Designing a nanobody against PurQ

Our target is PurQ, a subunit of phosphoribosylformylglycinamidine synthase, an enzyme of purine biosynthesis. The site is a largely polar surface of loops and neighboring helices.

The target sequence: MKFAVIVFPGSNCDVDMLTAITDCLGEEAEYVRHDETSLAGFDGVLLPGGFSYGDYLRCGAIARFSSIMSEVIRFANEGKPVFGTCNGFQILLEAGLLPGALRRNESLHFVCKTVELVVNNQTPFTSCYQANETIQIPIAHGEGNYYCDEATLKELQEDHQIVFTYGNENPNGSIANIAGIINKEGNVLGMMPHPERAVEQLLGSDDGLNFFKSMIKNFRKVTN

The starting nanobody: EVQLVESGGGLVQPGGSLRLSCAASGFSFSSGGIIGWVRRAPGKGEELVARIRLKYGTTSYADSVKGRFTISADISKNTAYLQMNSLRVEDTAVYYCARLPPGGTDIEFWVNYWGQGTLVTVSS

Predicted structure:
Amino acid sequence: MKFAVIVFPGSNCDVDMLTAITDCLGEEAEYVRHDETSLAGFDGVLLPGGFSYGDYLRCGAIARFSSIMSEVIRFANEGKPVFGTCNGFQILLEAGLLPGALRRNESLHFVCKTVELVVNNQTPFTSCYQANETIQIPIAHGEGNYYCDEATLKELQEDHQIVFTYGNENPNGSIANIAGIINKEGNVLGMMPHPERAVEQLLGSDDGLNFFKSMIKNFRKVTN
Amino acid sequence: EVQLVESGGGLVQPGGSLRLSCAASGFSFSSGGIIGWVRRAPGKGEELVARIRLKYGTTSYADSVKGRFTISADISKNTAYLQMNSLRVEDTAVYYCARLPPGGTDIEFWVNYWGQGTLVTVSS
């Protein structure tokens, strides 16, 4: 499979995302700049974290107006895989591909640590995990507080759209311990933790490998 | 209350055709999601034979029915359909309409909204 790793101005995590695909998974990946207008020839889209258009506030809101985002939306509407982490998750929310919003962490502090997640269900992105498996995935954010209204939360719960939850400790105040969600169609996933940074056991955790393996396995043979 | 009501089952000869309907209430097809047709043949487990992503209009089929069955949806009528052509004795089953979760691969864990089913019998 060939993945587009979208590069926004000031991005820091695009290298980790690309090397996870190419070096750990043995698939193809290329950088695609935010100001490009085509995703032709790609089988999946990855939105890494990091800065967009300078600093911190409004990064995701500004990034959604980039030229490539109309192509990302079209790509998702074809049923192809789209994954966003950290700022990438914020971009998916701002684009309306996923419901809800991100706020500042409840503590108002930047958090940088490895957290426990629970894998709540089998999805096209989690089929290589066991149901209710706990995994160790790093986080690094100051605006990771996921929020939605009660009607949206009920819908997410009833439609099994909550894929990852924080297991031991909620690091940011996210409603219902939500760490990651999937759209109703099953092809767009967004999360605050960084699975692309959990690909080597000796430096922390390799629990992120099964996320990418699941995605590759389930989307390699796309039939309509 | 979410409800799915199937209709259109019956007795048909091999090589014949049937069209199943699934009328939904308690949720709107315009909100997106996945509708599937699942069948249970005598002495066998559930088989997902067809599904449609309501928002995208994209479809997928089990190999056992590919080329013979067509799933569709009318968003304005909140109704899904399964057109079954070139029917075989092996297609004899109770057919259920189901609202599938995003995973769509393990229907026992996520299918909370099933219809009551409609019997299709293919026999000479």

Numbering runs sequentially along each chain, without an antibody scheme. Every structure and binding outcome here comes from a predictive model, and none is measured.

At the start, the binder's CDR1 and CDR2 loops meet target Lys184 and Glu185, while CDR3 reaches target Asp159 and His160. Substitutions are always in the binder, and each design is compared with the current lead, initially this nanobody.

1. We begin with tyrosine in place of Arg99, valine in place of Phe109 and arginine in place of Asn112, which is computed to be strongly unfavorable. In the lead, Arg99 forms a salt bridge with target Asp159, and binder Asn112 hydrogen-bonds to target His160. Losing these pairings may be why no reliable complex emerges.

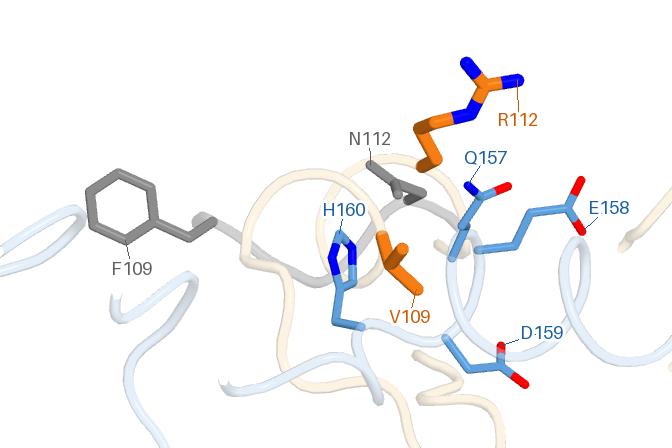
Valine 109 and arginine 112 overlaid on the earlier pose near target Asp159 and His160, with old side chains gray, new ones orange and target residues blue. Throughout, dashed lines are the polar contacts of just the one model drawn; the text counts only contacts that most of the models share.

2. Lysine in place of Gly33, with histidine in place of Arg99, is computed to be highly unfavorable. The glycine's backbone hydrogen-bonds to target Glu185, where a side chain might crowd it. The shorter, mostly neutral histidine probably cannot keep the salt bridge, though the new pose is uncertain.

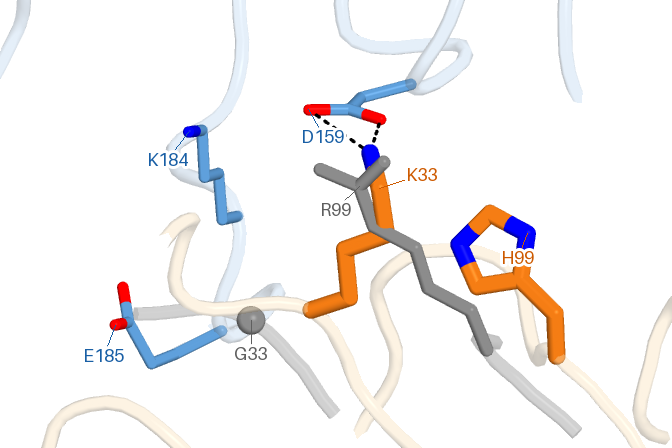
Lysine 33 and histidine 99 with target Asp159, Lys184 and Glu185.

3. Next come serine in place of Gly33, alanine in place of Thr59, tyrosine in place of Asn112 and serine in place of Tyr113. The set is computed to be very unfavorable, with no dependable pose. Binder positions 59 and 113 only graze the target, so disturbed hydrogen bonds at 33 and 112 are likelier causes.

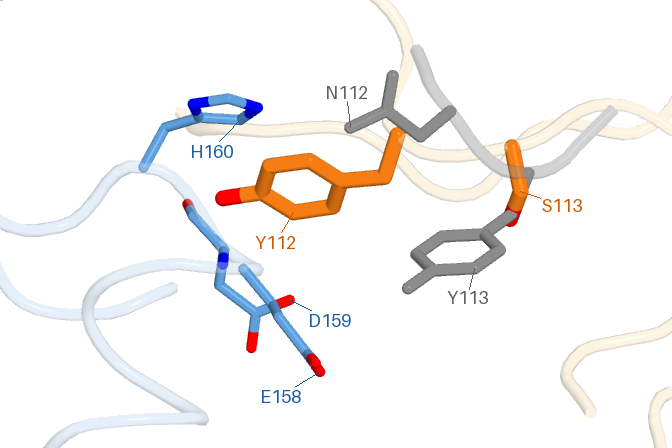
Tyrosine 112 and serine 113 on the earlier pose, with target Glu158 and His160.

4. With lysine in place of Gly32 and phenylalanine in place of Tyr113, the design is computed to be sharply unfavorable. Both original residues make only marginal contact and the new pose is unresolved, so the contacts do not explain this result.

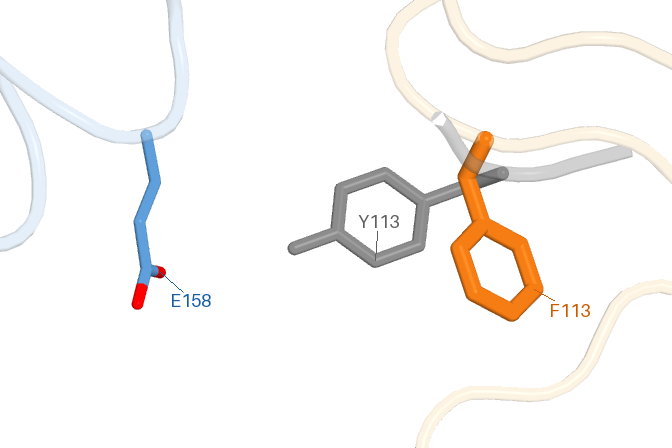
Phenylalanine 113 on the earlier pose, with target Glu158.

5. Alanine in place of Gly33, arginine in place of Lys55, phenylalanine in place of Pro102 and alanine in place of Gly103 are together computed to be strongly unfavorable. The proline nestles against target His160, Ile182 and Lys184, where a phenyl ring may not fit. Without a trustworthy pose, that remains an inference.

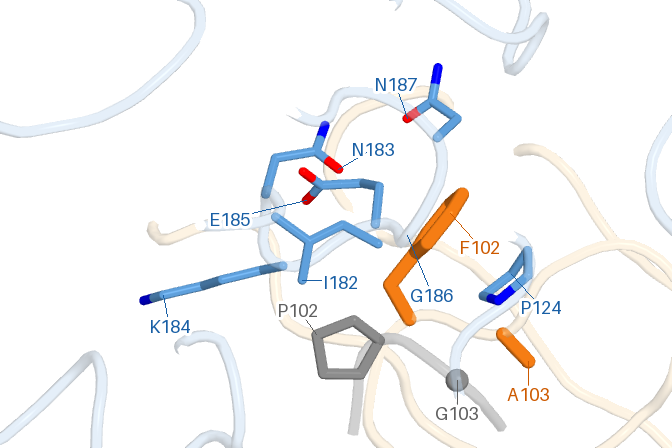
Phenylalanine 102 and alanine 103 on the earlier pose, with target Pro124, Ile182 and Lys184.

6. Now take histidine in place of Tyr56, arginine in place of Thr59 and asparagine in place of Pro102. This is computed to be very unfavorable, and the binder cannot be placed reliably. Two packing residues change at once, and polar asparagine plausibly makes a poor substitute for proline's rigid, nonpolar ring.

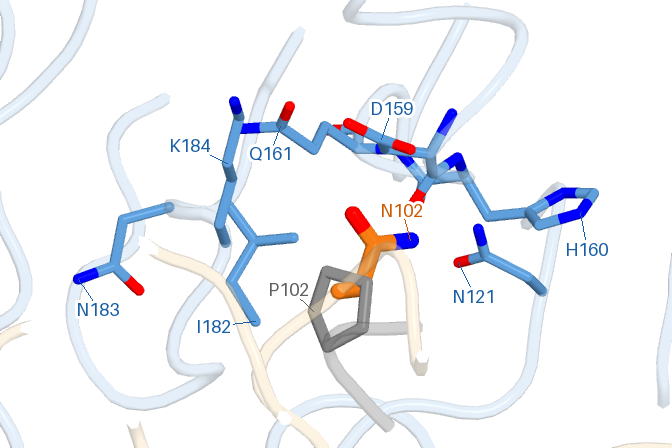
Asparagine 102 on the earlier pose, with target His160, Ile182 and Lys184.

7. Alanine in place of Tyr56, with asparagine in place of Trp110, is computed to be favorable and gives the new current lead. The tyrosine lay against target Asn77, Gly79, Glu185 and Asn187, hydrogen-bonding to Asn183, Asn187 and the Ala76 backbone. Now the backbones of binder Leu54, Lys55 and Ala56 all hydrogen-bond to target Glu185, suggesting that less bulk lets CDR2 close around the carboxylate. Meanwhile, binder Lys55 loses its packing on that glutamate, Ser31 loses its backbone bond to target Lys184, and position 110 lets go of target Asn121 and His160. Neither substitution can take sole credit.

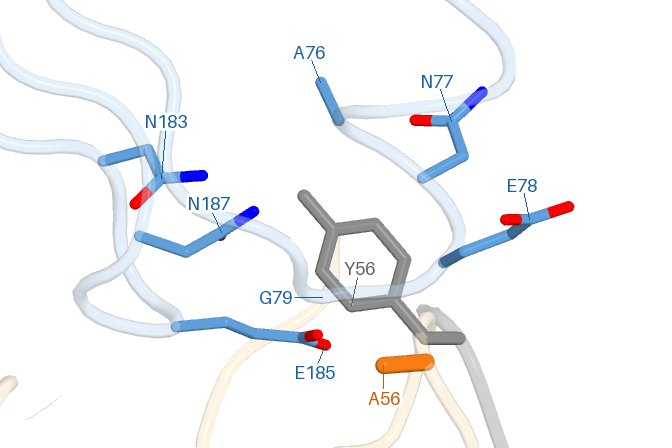
Alanine in place of Tyr56, with target Asn77, Glu185 and Asn187.

8. Leucine in place of Arg53, histidine in place of Phe109 and isoleucine in place of Val111 are computed to be favorable, and all carry forward. Leucine gives up arginine's hydrogen bond to the backbone of target Glu185 but still rests against that residue. The other two make no lasting contact. Binder Gly103 gains a backbone-to-backbone bond with target Glu185, and binder Asn112 bonds to target His160, perhaps because CDR3 has more room to settle.

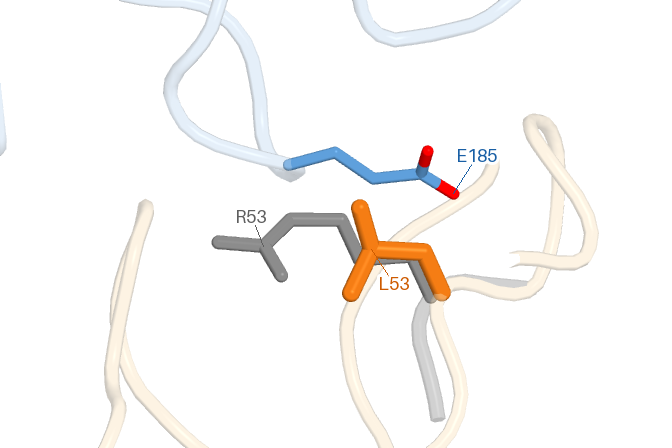
Leucine in place of Arg53, with target Glu185.

9. We try isoleucine in place of Ser31, aspartate in place of Leu53, glutamine in place of Ala56 and glycine in place of Pro101. The result is computed to be highly unfavorable, without a credible pose. Aspartate may be repelled by target Glu185, and glycine may loosen the loop where proline leans on target His160.

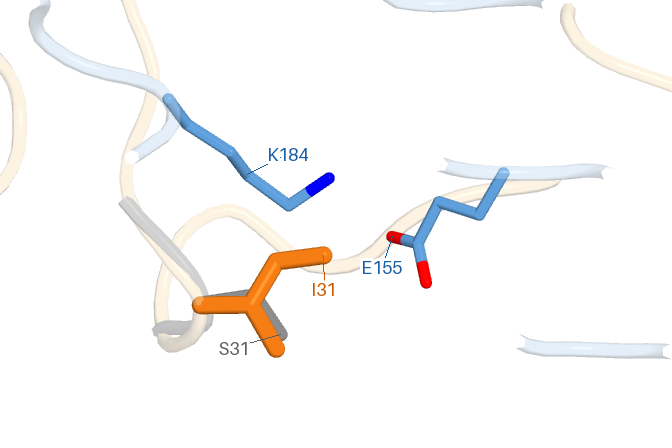
Isoleucine 31 on the earlier pose, with target Glu155 and Lys184.

10. Isoleucine in place of Ser31, arginine in place of Lys55, alanine in place of Pro101 and lysine in place of Tyr113 are computed to be favorable, making this the current lead. Isoleucine lies against target Lys184, which serine only brushed. Arginine keeps the backbone bond to target Glu185 and adds contact with Asn77, while alanine preserves packing against target His160. Binder Ile111 now meets target Asp159 and His160. The added packing appears to outweigh the hydrogen bonds lost from binder Tyr113 to target Glu158 and from binder Asn112 to target His160.

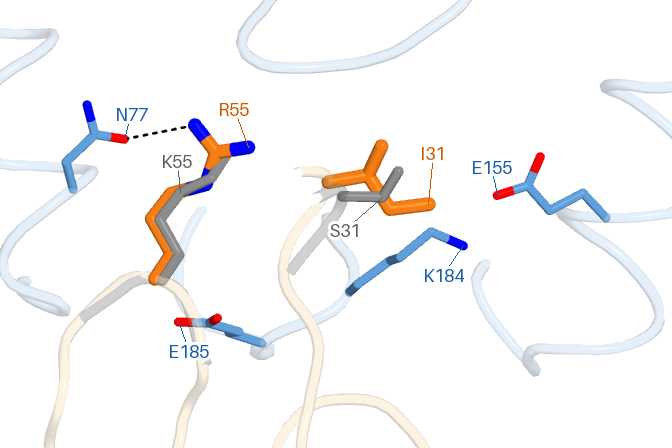
Arginine 55 and isoleucine 31 with target Asn77, Lys184 and Glu185.

11. Aspartate in place of Gly32, glutamine in place of Arg55, serine in place of Ala56 and arginine in place of Gly103 are computed to be sharply unfavorable. The last three positions hold target Glu185 through their backbones. New side chains could distort that geometry, although no reliable pose shows how.

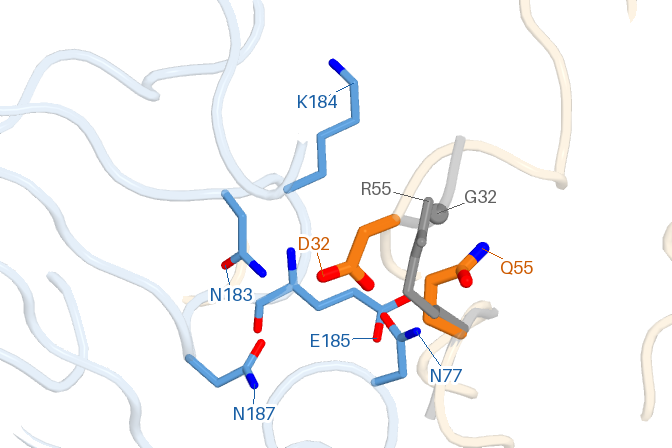
Aspartate 32 and glutamine 55 on the earlier pose, with target Asn77, Lys184 and Glu185.

12. Within CDR2, tyrosine in place of Leu53, asparagine in place of Leu54 and arginine in place of Ala56 are computed to be very unfavorable. All three positions contact target Glu185 in the lead, and added bulk around it may explain why no convincing complex forms.

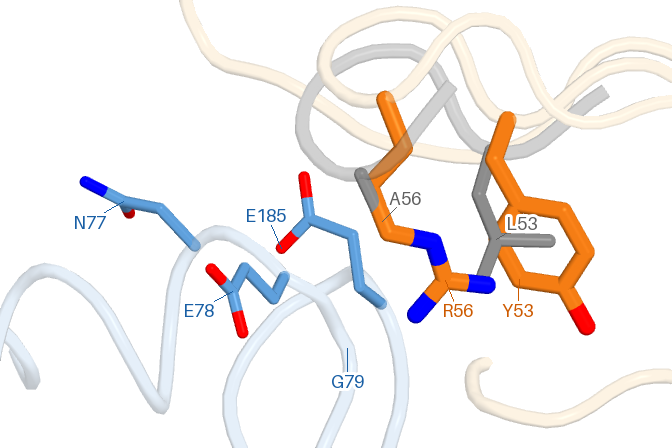
Arginine 56 and tyrosine 53 with target Asn77 and Glu185.

13. Pairing glutamate in place of Leu53 with tyrosine in place of Ala56 is computed to be strongly unfavorable, leaving the pose uncertain. The starting design accommodated this tyrosine, so suspicion falls on the acid beside target Glu185, though the ring may also undo CDR2's backbone bonds.

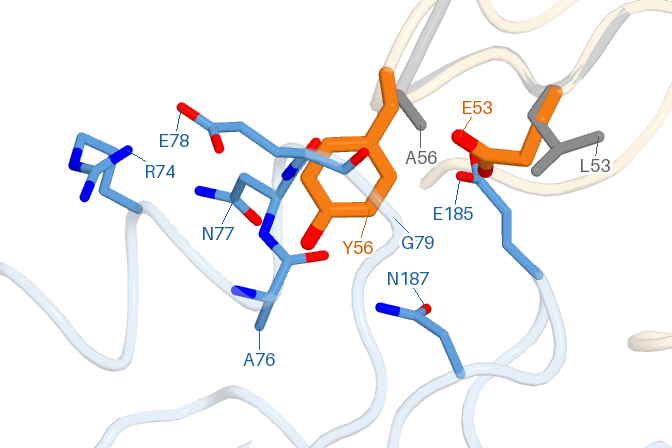
Tyrosine 56 and glutamate 53 on the earlier pose, with target Asn77, Glu185 and Asn187.

14. Isoleucine in place of Phe27, with threonine in place of Ala56, is computed to be highly unfavorable. Position 27 loses only a glancing contact with target Lys184. Threonine touches target Asn77, but the backbone bonds from binder positions 54, 55 and 56 to target Glu185 all vanish, and binder Arg55 shifts its packing from target Asn77 to Glu185. Even a modest branched side chain seems enough to displace the loop.

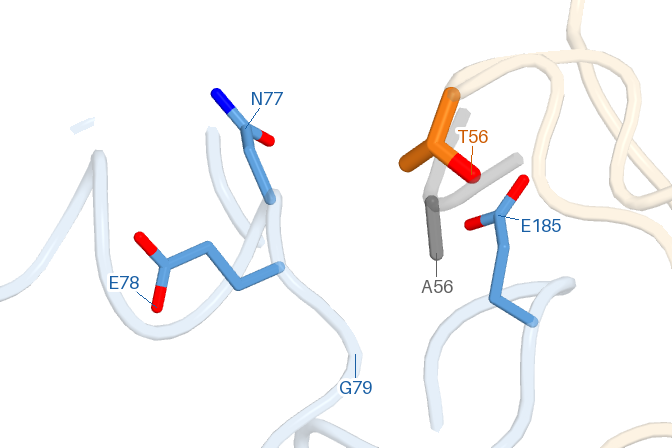
Threonine in place of Ala56, with target Asn77 and Glu185.

15. Consider alanine in place of Gly33, asparagine in place of Leu53, arginine in place of Ala56 and glutamine in place of Ala101. This is computed to be very unfavorable, with no dependable pose. The first three positions surround target Glu185 and the last touches target His160, so crowding and lost nonpolar contact are both possible.

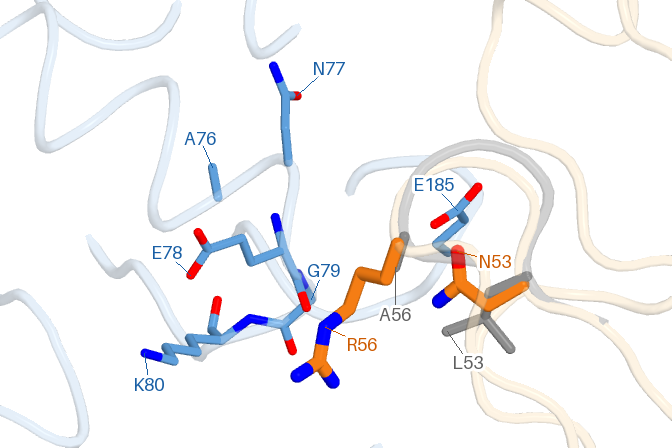
Arginine 56 and asparagine 53 on the earlier pose, with target Asn77 and Glu185.

16. Asparagine in place of Ala56, histidine in place of Arg99 and tyrosines in place of Pro102 and Ile111 are computed to be sharply unfavorable. The new contacts are unknown, but the design probably sacrifices the salt bridge to target Asp159 and strains the packing around target His160.

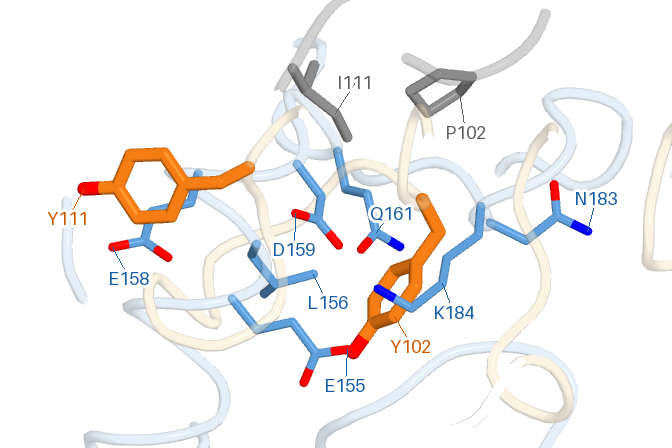
Tyrosines 102 and 111 on the earlier pose, with target Asp159 and Lys184.

17. With aspartate in place of Gly32, lysine in place of Gly33, valine in place of Leu54 and leucine in place of Ile111, the design is computed to be strongly unfavorable. Binder Gly33 and Leu54 both offer backbone bonds to target Glu185. The glycines may permit a turn that other residues resist, but the pose is too uncertain to tell.

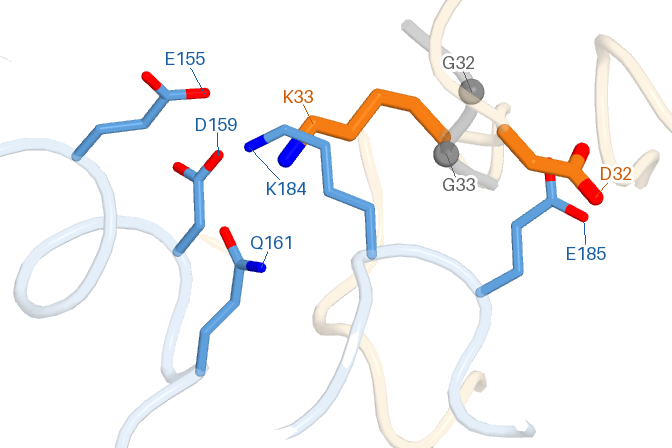
Aspartate 32 and lysine 33 on the earlier pose, with target Lys184 and Glu185.

The best overall is design 10, which includes the substitutions from designs 7 and 8. It is computed to be far more favorable than the start, with a confidently predicted interface.

Its sequence: EVQLVESGGGLVQPGGSLRLSCAASGFSFSIGGIIGWVRRAPGKGEELVARILLRAGTTSYADSVKGRFTISADISKNTAYLQMNSLRVEDTAVYYCARLAPGGTDIEHNINKWGQGTLVTVSS

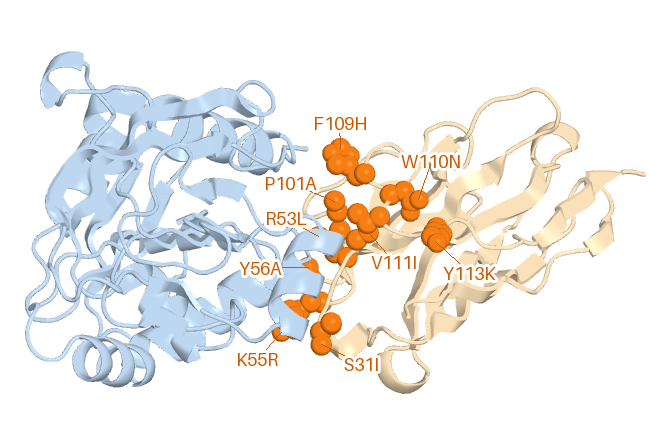
The final complex, with the target pale blue, the binder pale orange and side chains that differ from the start as orange spheres.

So what does PurQ want? The predictions favor surrounding target Glu185 with backbone hydrogen bonds, from binder positions 33, 54, 55, 56 and 103. That arrangement goes with glycine at 33 and 103, a small alanine at 56, and nonpolar Ile34 and Leu53 alongside. Around it, they favor binder Arg99 pairing with target Asp159, binder Ile31 against target Lys184, binder Arg55 against target Asn77, and the compact nonpolar side chains of binder Ala101, Pro102 and Ile111 over target His160.

Because substitutions always come in groups here, single-position rules are inferences. Still, the predictions argue against acids at binder position 53, anything larger than alanine at 56, replacing Arg99 or Pro102, and adding side chains to the glycines at 32, 33 and 103.